Shaping a nanobody against a DUF3291 protein

The surface this nanobody covers is built mainly from a helical stretch and a neighbouring strand, with a mix of charged, polar and hydrophobic side chains. It belongs to a DUF3291 domain-containing protein from Actinomycetes.

The target sequence: MVVMASRFQLGRWRDVIPFLLAALQIRRQMLRSPGVVGVSLIAKPFAKTFYTLSAWNDRDALDSAVAQQPHLDVMTRFRTRTKGSVFVFWPLGGTHLPPRWDDARSRLDEEARRATPRSRSR

The starting nanobody: QVQLVESGGGMVQPGGSLRLSCAASGFTFSNDSMSWVRRAPGKGPEWVSTIRSDGSHTDYADSVKGRFTISRDNAKNTLYLQMNSLKPEDTALYYCAKIYFTKHEAGFYWGQGTQVTVSS

Modelled complex:
Amino acid sequence: MVVMASRFQLGRWRDVIPFLLAALQIRRQMLRSPGVVGVSLIAKPFAKTFYTLSAWNDRDALDSAVAQQPHLDVMTRFRTRTKGSVFVFWPLGGTHLPPRWDDARSRLDEEARRATPRSRSR
Amino acid sequence: QVQLVESGGGMVQPGGSLRLSCAASGFTFSNDSMSWVRRAPGKGPEWVSTIRSDGSHTDYADSVKGRFTISRDNAKNTLYLQMNSLKPEDTALYYCAKIYFTKHEAGFYWGQGTQVTVSS
């Protein structure tokens, strides 16, 4: 099975409430989608930041759900309104369910820092 | 580079039928789920249907269930949409679509679309 985690940062405060409402609609859509195992959302509205964590029987199930409404509409409307987004995917064995938020956050943080200077040059 | 070319659109009366085709190239078509998405005049994109990479599962928007059939031929790298019992509400530019993810973006590859017009 495959797990996806994502992080979205919004650029403007006025997008926070609309994005939260859209994210809740998407969560409900995905929980009804064939091949879903689970979906979680963490919203940090005061940081304009949203996290998703989902598990799926296979990658096709995930891609199929992401293509449907309202997820398609939200992707289209918010594509240019995010300051940044990060996506990570990994396999997970059934005995390791549910996926852990601390592992997901760590993977997202690592991916987000790929171009960030980390060492001191002297 | 991914290329998607839609065809088969046209003008029909309500109750009519059309079959859309999408020729795909620039990626391994048989590895990917494919979708049909439509855009009516003055509206945003609306998901129509999705088919799994091996054709094993199909999904449809409620507005088209029972009237539209998605299919694929992986040997010909071609996606199809059979549209029956067409209604004026089905008037739109129809796109063949593929989801993609990068590290920083999720989006769709689309073709140029094929126009379907249903009018009495």

Every structure and binding outcome here is a computer prediction, not a measurement. Residues are numbered sequentially along each chain, with no antibody numbering scheme. Each design is made from, and compared with, the best one so far, called the working design.

What does D59L do in the nanobody's CDR2 loop, where the aspartate hydrogen bonds to target Q68? Predicted binding is essentially unchanged, and D59 stays. Leucine cannot make the bond and only grazes Q68, which suggests that this polar contact contributes little.

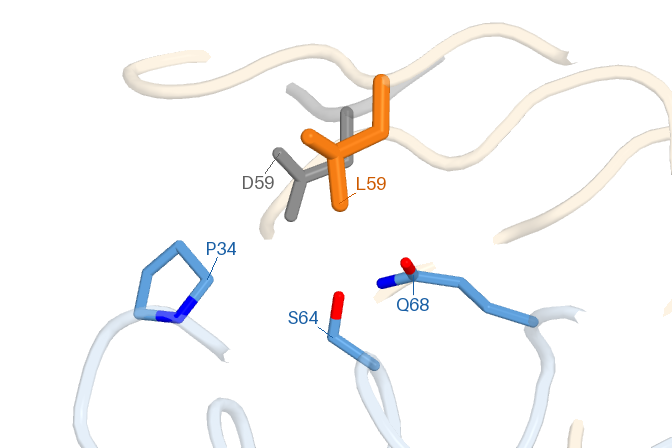
D59L beside target P34, S64 and Q68, with the old side chain in gray, the new one in orange and target residues in blue. Only one of the repeated predictions is pictured each time, with dashes for its possible hydrogen bonds; only those that persist from model to model count as bonds in the text.

What about I99P+A106M in CDR3, where I99 rests against target V66 and A106 against target F87? Predicted binding is improved, and this becomes the working design. P99 touches target D63 and V66. M106 reaches across target V66, H71, M75 and F87, and its backbone hydrogen bonds to target R79. Methionine may fill hydrophobic space that alanine leaves empty, and proline may stiffen the loop, but their contributions cannot be separated.

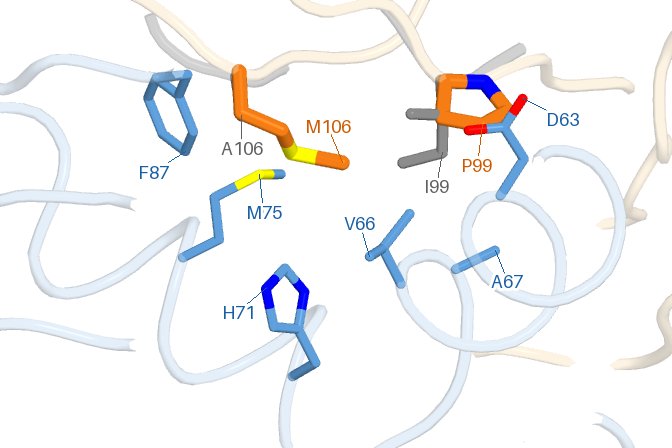
I99P+A106M with target D63, V66, A67, H71, M75 and F87.

How does E105Y fare, given that this CDR3 glutamate forms a salt bridge with target R79? The replacement is predicted to strengthen binding and is carried forward. Tyrosine both hydrogen bonds to R79 and lies against it. An aromatic ring offers arginine a broad surface, which here is probably worth more than pairing opposite charges.

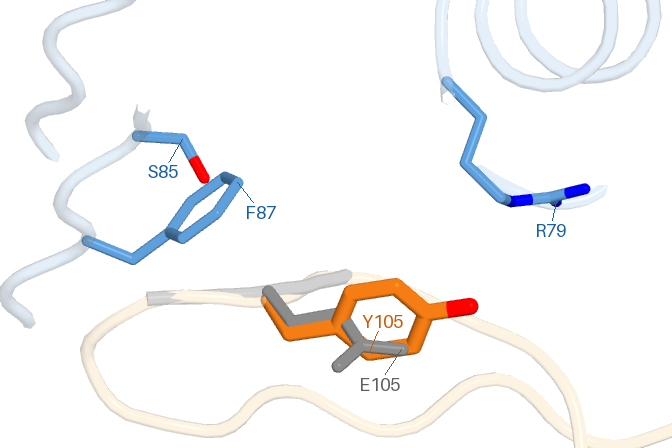
E105Y with target R79, S85 and F87.

In CDR1, D32 sits near the like charge of target D63, and S35 just brushes target A67. What follows from D32Y+S35R? Predicted binding is greatly reduced, and the pair is dropped. No reliable complex emerges, so there are no new contacts to read. Removing a repulsion should help in principle, but the long arginine may crowd the target helix, or the tyrosine may itself fit poorly.

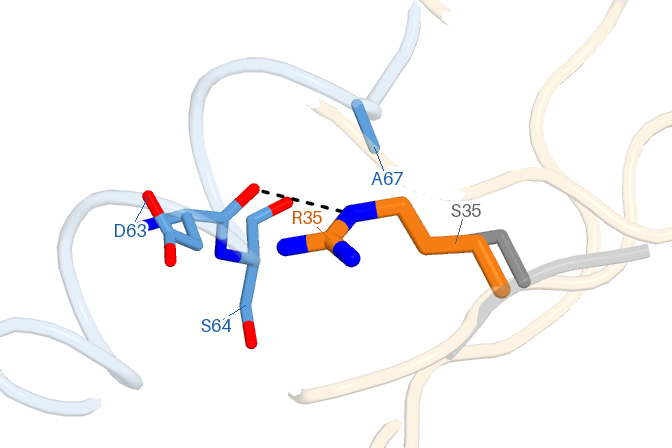
S35R with target D63, S64 and A67.

What happens with F108I, at a CDR3 position where the ring leans on target A67 and L72? The replacement is predicted to weaken binding sharply, so F108 stays. The nanobody cannot be placed on the target with confidence. Isoleucine is hydrophobic too, but it is shorter and branches next to the backbone, so it probably cannot cover the same surface.

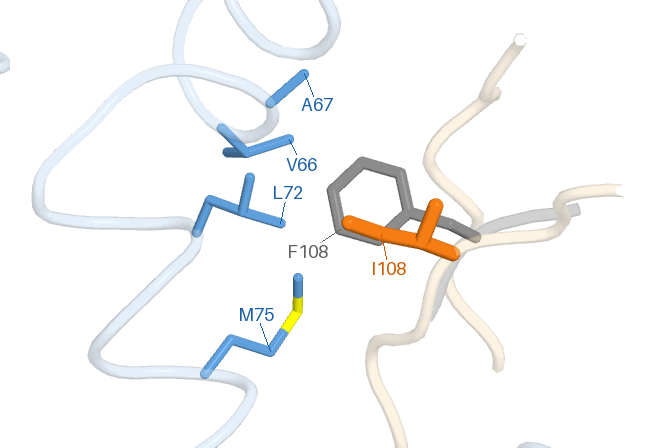
F108I with target V66, A67, L72 and M75.

Another CDR3 ring, F101, sits among target M4, V66, F87 and F89. What does F101L do there? Predicted binding falls steeply, and the working design keeps phenylalanine. The variant has no dependable pose. Leucine's smaller side chain may underfill this hydrophobic patch, which spans both helix and strands.

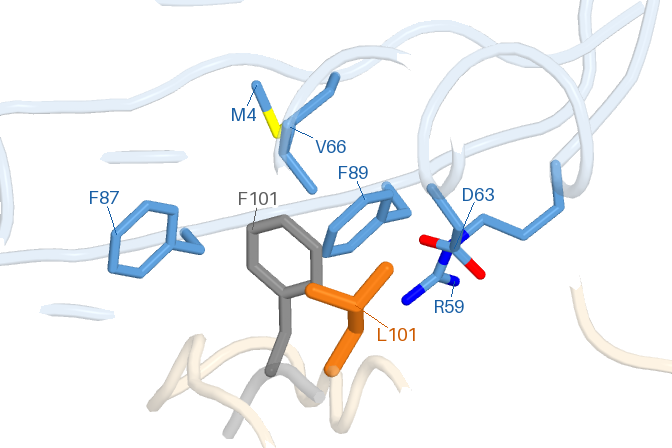
F101L laid onto the earlier design's pose, with target M4, V66, F87 and F89.

And F101V, with the same contacts to target M4, V66, F87 and F89 in play? Predicted binding is greatly reduced, and valine is set aside. The position of the nanobody is again uncertain. Valine is shorter than leucine and likewise lacks a flat face to offer the target's phenylalanines, which could explain both results.

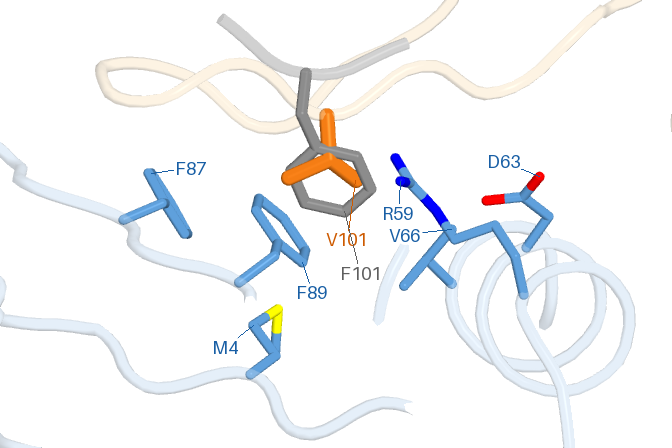
F101V with target M4, V66, F87 and F89.

What comes of S33V+P99L? In CDR1, S33 hydrogen bonds to target D60 and touches target S64, while P99 in CDR3 meets target D63 and V66. The pair is predicted to weaken binding substantially and is not kept. V33 rests against target D60, D63 and S64 without any hydrogen bond, and L99 touches the same residues as proline. Nanobody R52 also loses its salt bridge to target D60, while nanobody D54 comes close to that like charge. A disturbed polar network is a plausible cause, though the loss of proline's rigidity may also count.

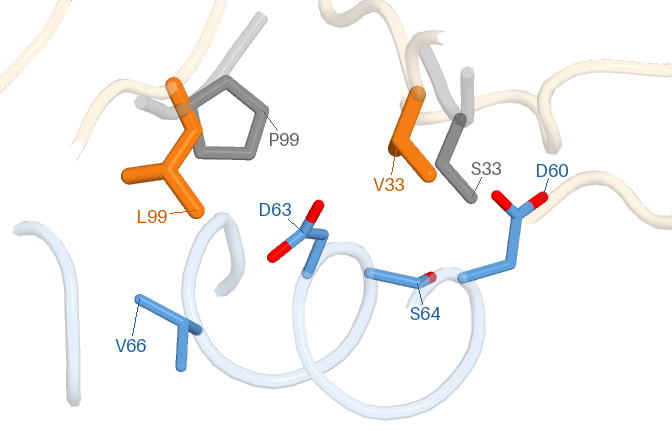
S33V+P99L with target D60, D63, S64 and V66.

In CDR2, R52 lies along target D60 and A61 and forms a salt bridge with the former, while nanobody D59 hydrogen bonds to target Q68. How does R52N+D59S compare? Predicted binding is much reduced, and neither replacement is retained. With no trustworthy complex to inspect, suspicion falls on losing arginine's positive charge beside an acidic patch, since position 59 has already tolerated leucine. This design does not isolate that effect, however.

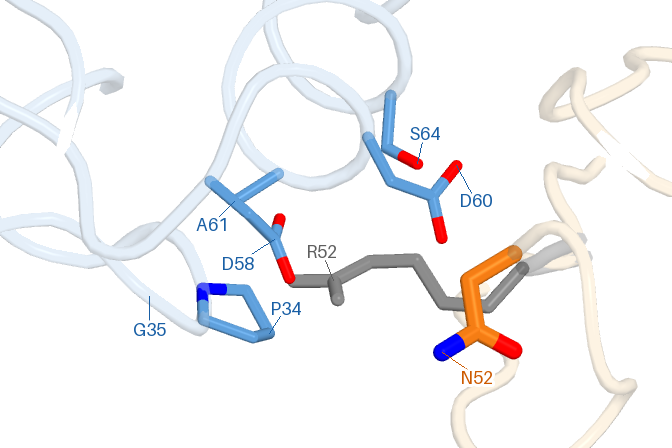
R52N with target P34, D58, D60, A61 and S64.

What does F101M make of the ring's place among target M4, V66, F87 and F89? A large loss in predicted binding follows, so the working design stands. No clear binding arrangement is found. Methionine is long, flexible and hydrophobic, so reach and oiliness alone seem insufficient here, and a rigid aromatic surface may be what counts.

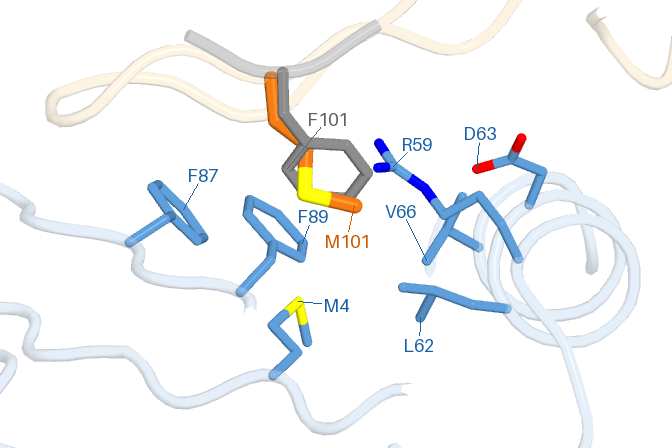
F101M with target M4, L62, V66, F87 and F89.

H104 in CDR3 hydrogen bonds to target S85 through both backbone and side chain, and touches target A115. What is the effect of H104L? Predicted binding stays about level, and histidine remains. Leucine keeps the backbone bond and the A115 contact, although nanobody F101 loses touch with target M4. The bond made by the histidine side chain appears dispensable.

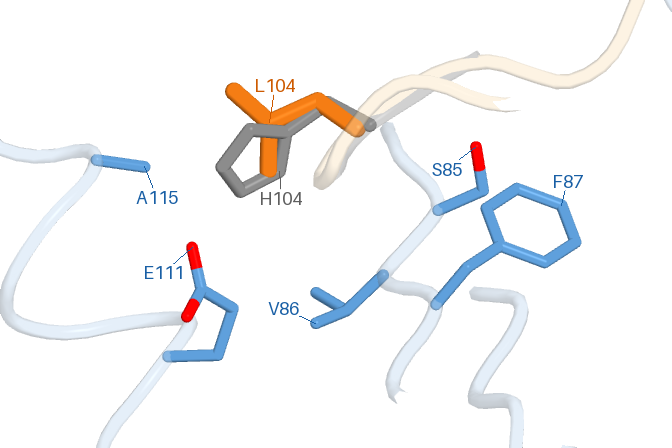
H104L with target S85, V86, F87, E111 and A115.

How about T50L+F108Y, where T50 in CDR2 contacts target S64 and F108 in CDR3 contacts target A67 and L72? Together they are predicted to weaken binding severely, and both are discarded. The modelled complex is too uncertain to interpret. Leucine may be too bulky against the helix, or tyrosine may push a hydroxyl into hydrophobic surroundings, and either could account for the loss.

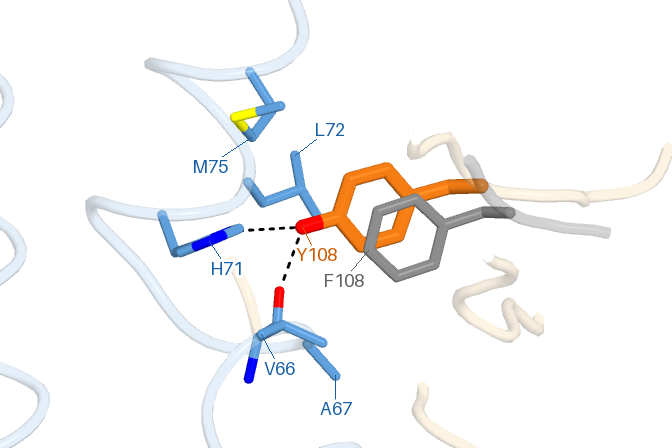
F108Y with target V66, A67, H71, L72 and M75.

What does H104Y change, where the histidine bonds to target S85 and rests on target A115? Predicted binding is effectively unchanged, so the working design keeps H104. Tyrosine preserves the backbone bond to S85, and it both touches and hydrogen bonds to target E111 and A115. These added contacts bring no evident gain. As with leucine, the shared backbone bond may matter more than the side chain.

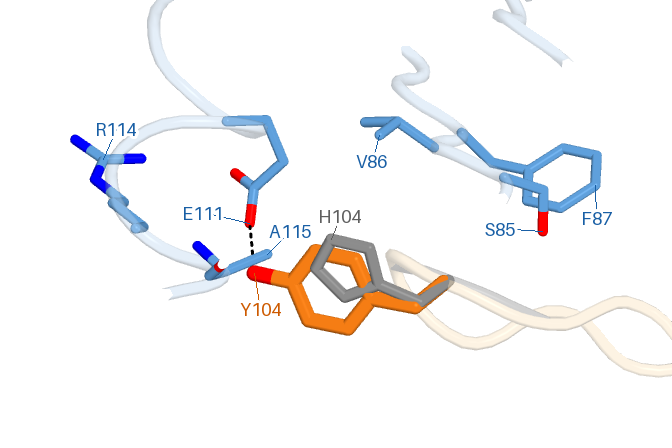
H104Y with target S85, E111, R114 and A115.

What results from D59R+F108L, which alters the hydrogen bond partner of target Q68 and the ring against target A67 and L72? Predicted binding drops heavily, and the pair is left behind. The nanobody finds no convincing placement. Losing the ring is a likely cause, given the F108I result, but a long, positive side chain at position 59 could contribute as well.

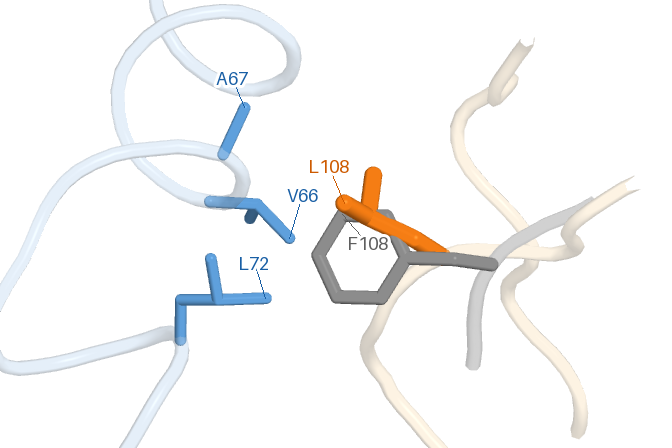
F108L with target V66, A67 and L72.

Nanobody P99 sits against target D63 and V66. How does P99R play out? It is predicted to weaken binding greatly, and proline stays. Arginine might be expected to pair with D63, but there is no credible pose to support that. The position probably has too little room for so large a charged group, and the loop may also depend on proline's constraint.

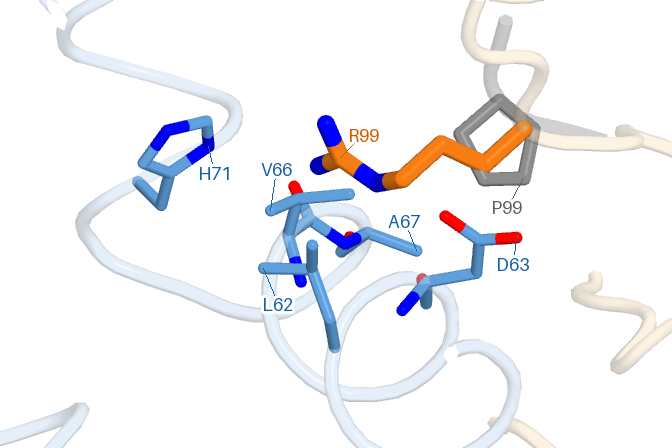
P99R laid onto the earlier design's pose, with target L62, D63, V66, A67 and H71.

What about F101W, at the ring that meets target M4, V66, F87 and F89? Predicted binding is improved, and tryptophan joins the working design. It keeps those contacts, reaches target L62 and hydrogen bonds to target D63. Nearby, nanobody S33 trades some of its bonding with target D60 for a bond to the backbone of target S64, and nanobody P99 loses contact with V66. The larger ring system likely fills the patch more completely while presenting its NH to the aspartate at the edge.

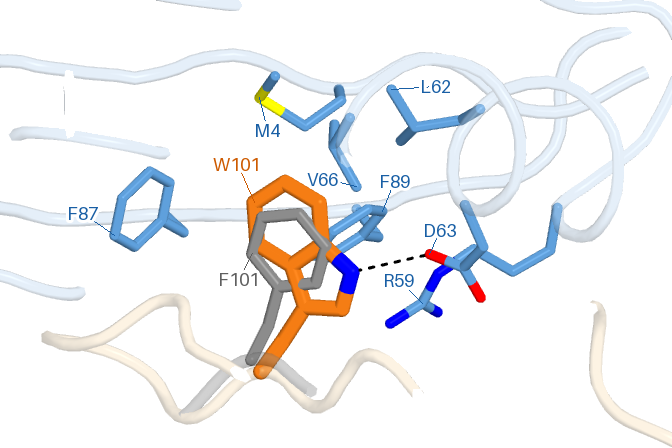
F101W with target M4, L62, D63, V66, F87 and F89.

S53 in CDR2 hydrogen bonds to target D60 through its backbone and its hydroxyl. What does S53A do? Predicted binding hardly moves, and serine is retained. Alanine keeps the backbone bond, while nanobody S33 returns to its earlier bonding with D60 and nanobody P99 regains target V66. The neighbouring serine may be compensating for the missing hydroxyl.

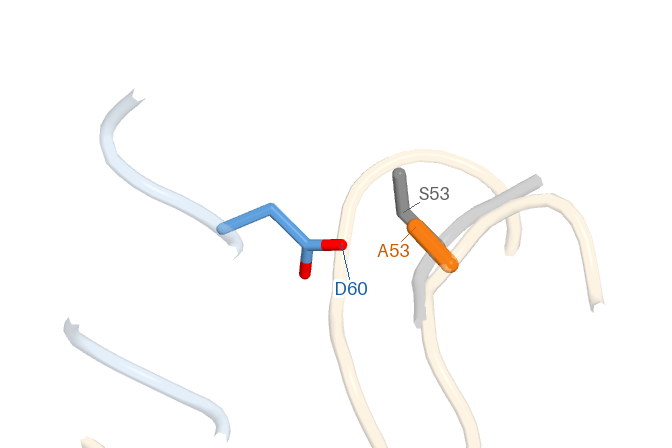
S53A with target D60.

How does T50H fare, where the CDR2 threonine rests against target S64? Predicted binding is strongly reduced, and T50 stays. Histidine still touches S64 and even hydrogen bonds to it, but nanobody S33 loses both its bond and its packing there. The bigger side chain may disturb the close fit along the helix, although the contacts alone do not explain so large a loss.

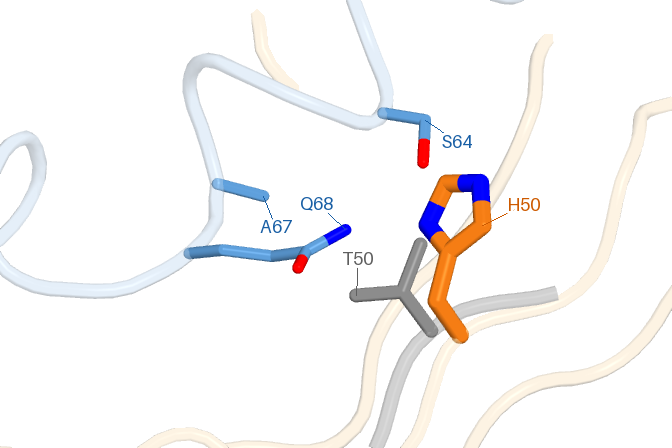
T50H with target S64, A67 and Q68.

The best design overall carries I99P+F101W+E105Y+A106M. Its predicted binding is greatly improved over the start, and its interface is modelled with moderate confidence.

Its sequence: QVQLVESGGGMVQPGGSLRLSCAASGFTFSNDSMSWVRRAPGKGPEWVSTIRSDGSHTDYADSVKGRFTISRDNAKNTLYLQMNSLKPEDTALYYCAKPYWTKHYMGFYWGQGTQVTVSS

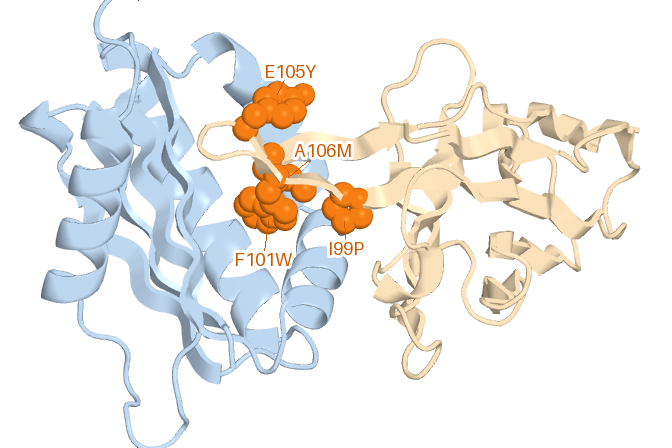
The whole final complex, with the target in pale blue, the nanobody in pale orange and the side chains that differ from the start as orange spheres.

Against this target, the predictions favor a CDR3 that covers the hydrophobic surface with large, well-shaped side chains. Nanobody position 101 needs an aromatic ring among target M4, V66, F87 and F89, with tryptophan the best of those tried. Phenylalanine is preferred at 108, against target A67 and L72, and tyrosine outranks glutamate at 105, beside target R79. Proline at 99 and methionine at 106 are favored as a pair. Nanobody K103 and H104 hold the target strand through backbone hydrogen bonds, and the side chain at 104 has room to vary.

Along the helix, the predictions favor keeping the nanobody's small, polar S33 and T50, along with the positive R52 facing target D58 and D60, though the evidence for 33 and 52 comes only from paired replacements. Alanine at 53 and leucine at 59 are tolerated without benefit. The things to avoid are non-aromatic side chains at 101 or 108, arginine at 99 and added bulk at 50, even when that bulk brings a new hydrogen bond.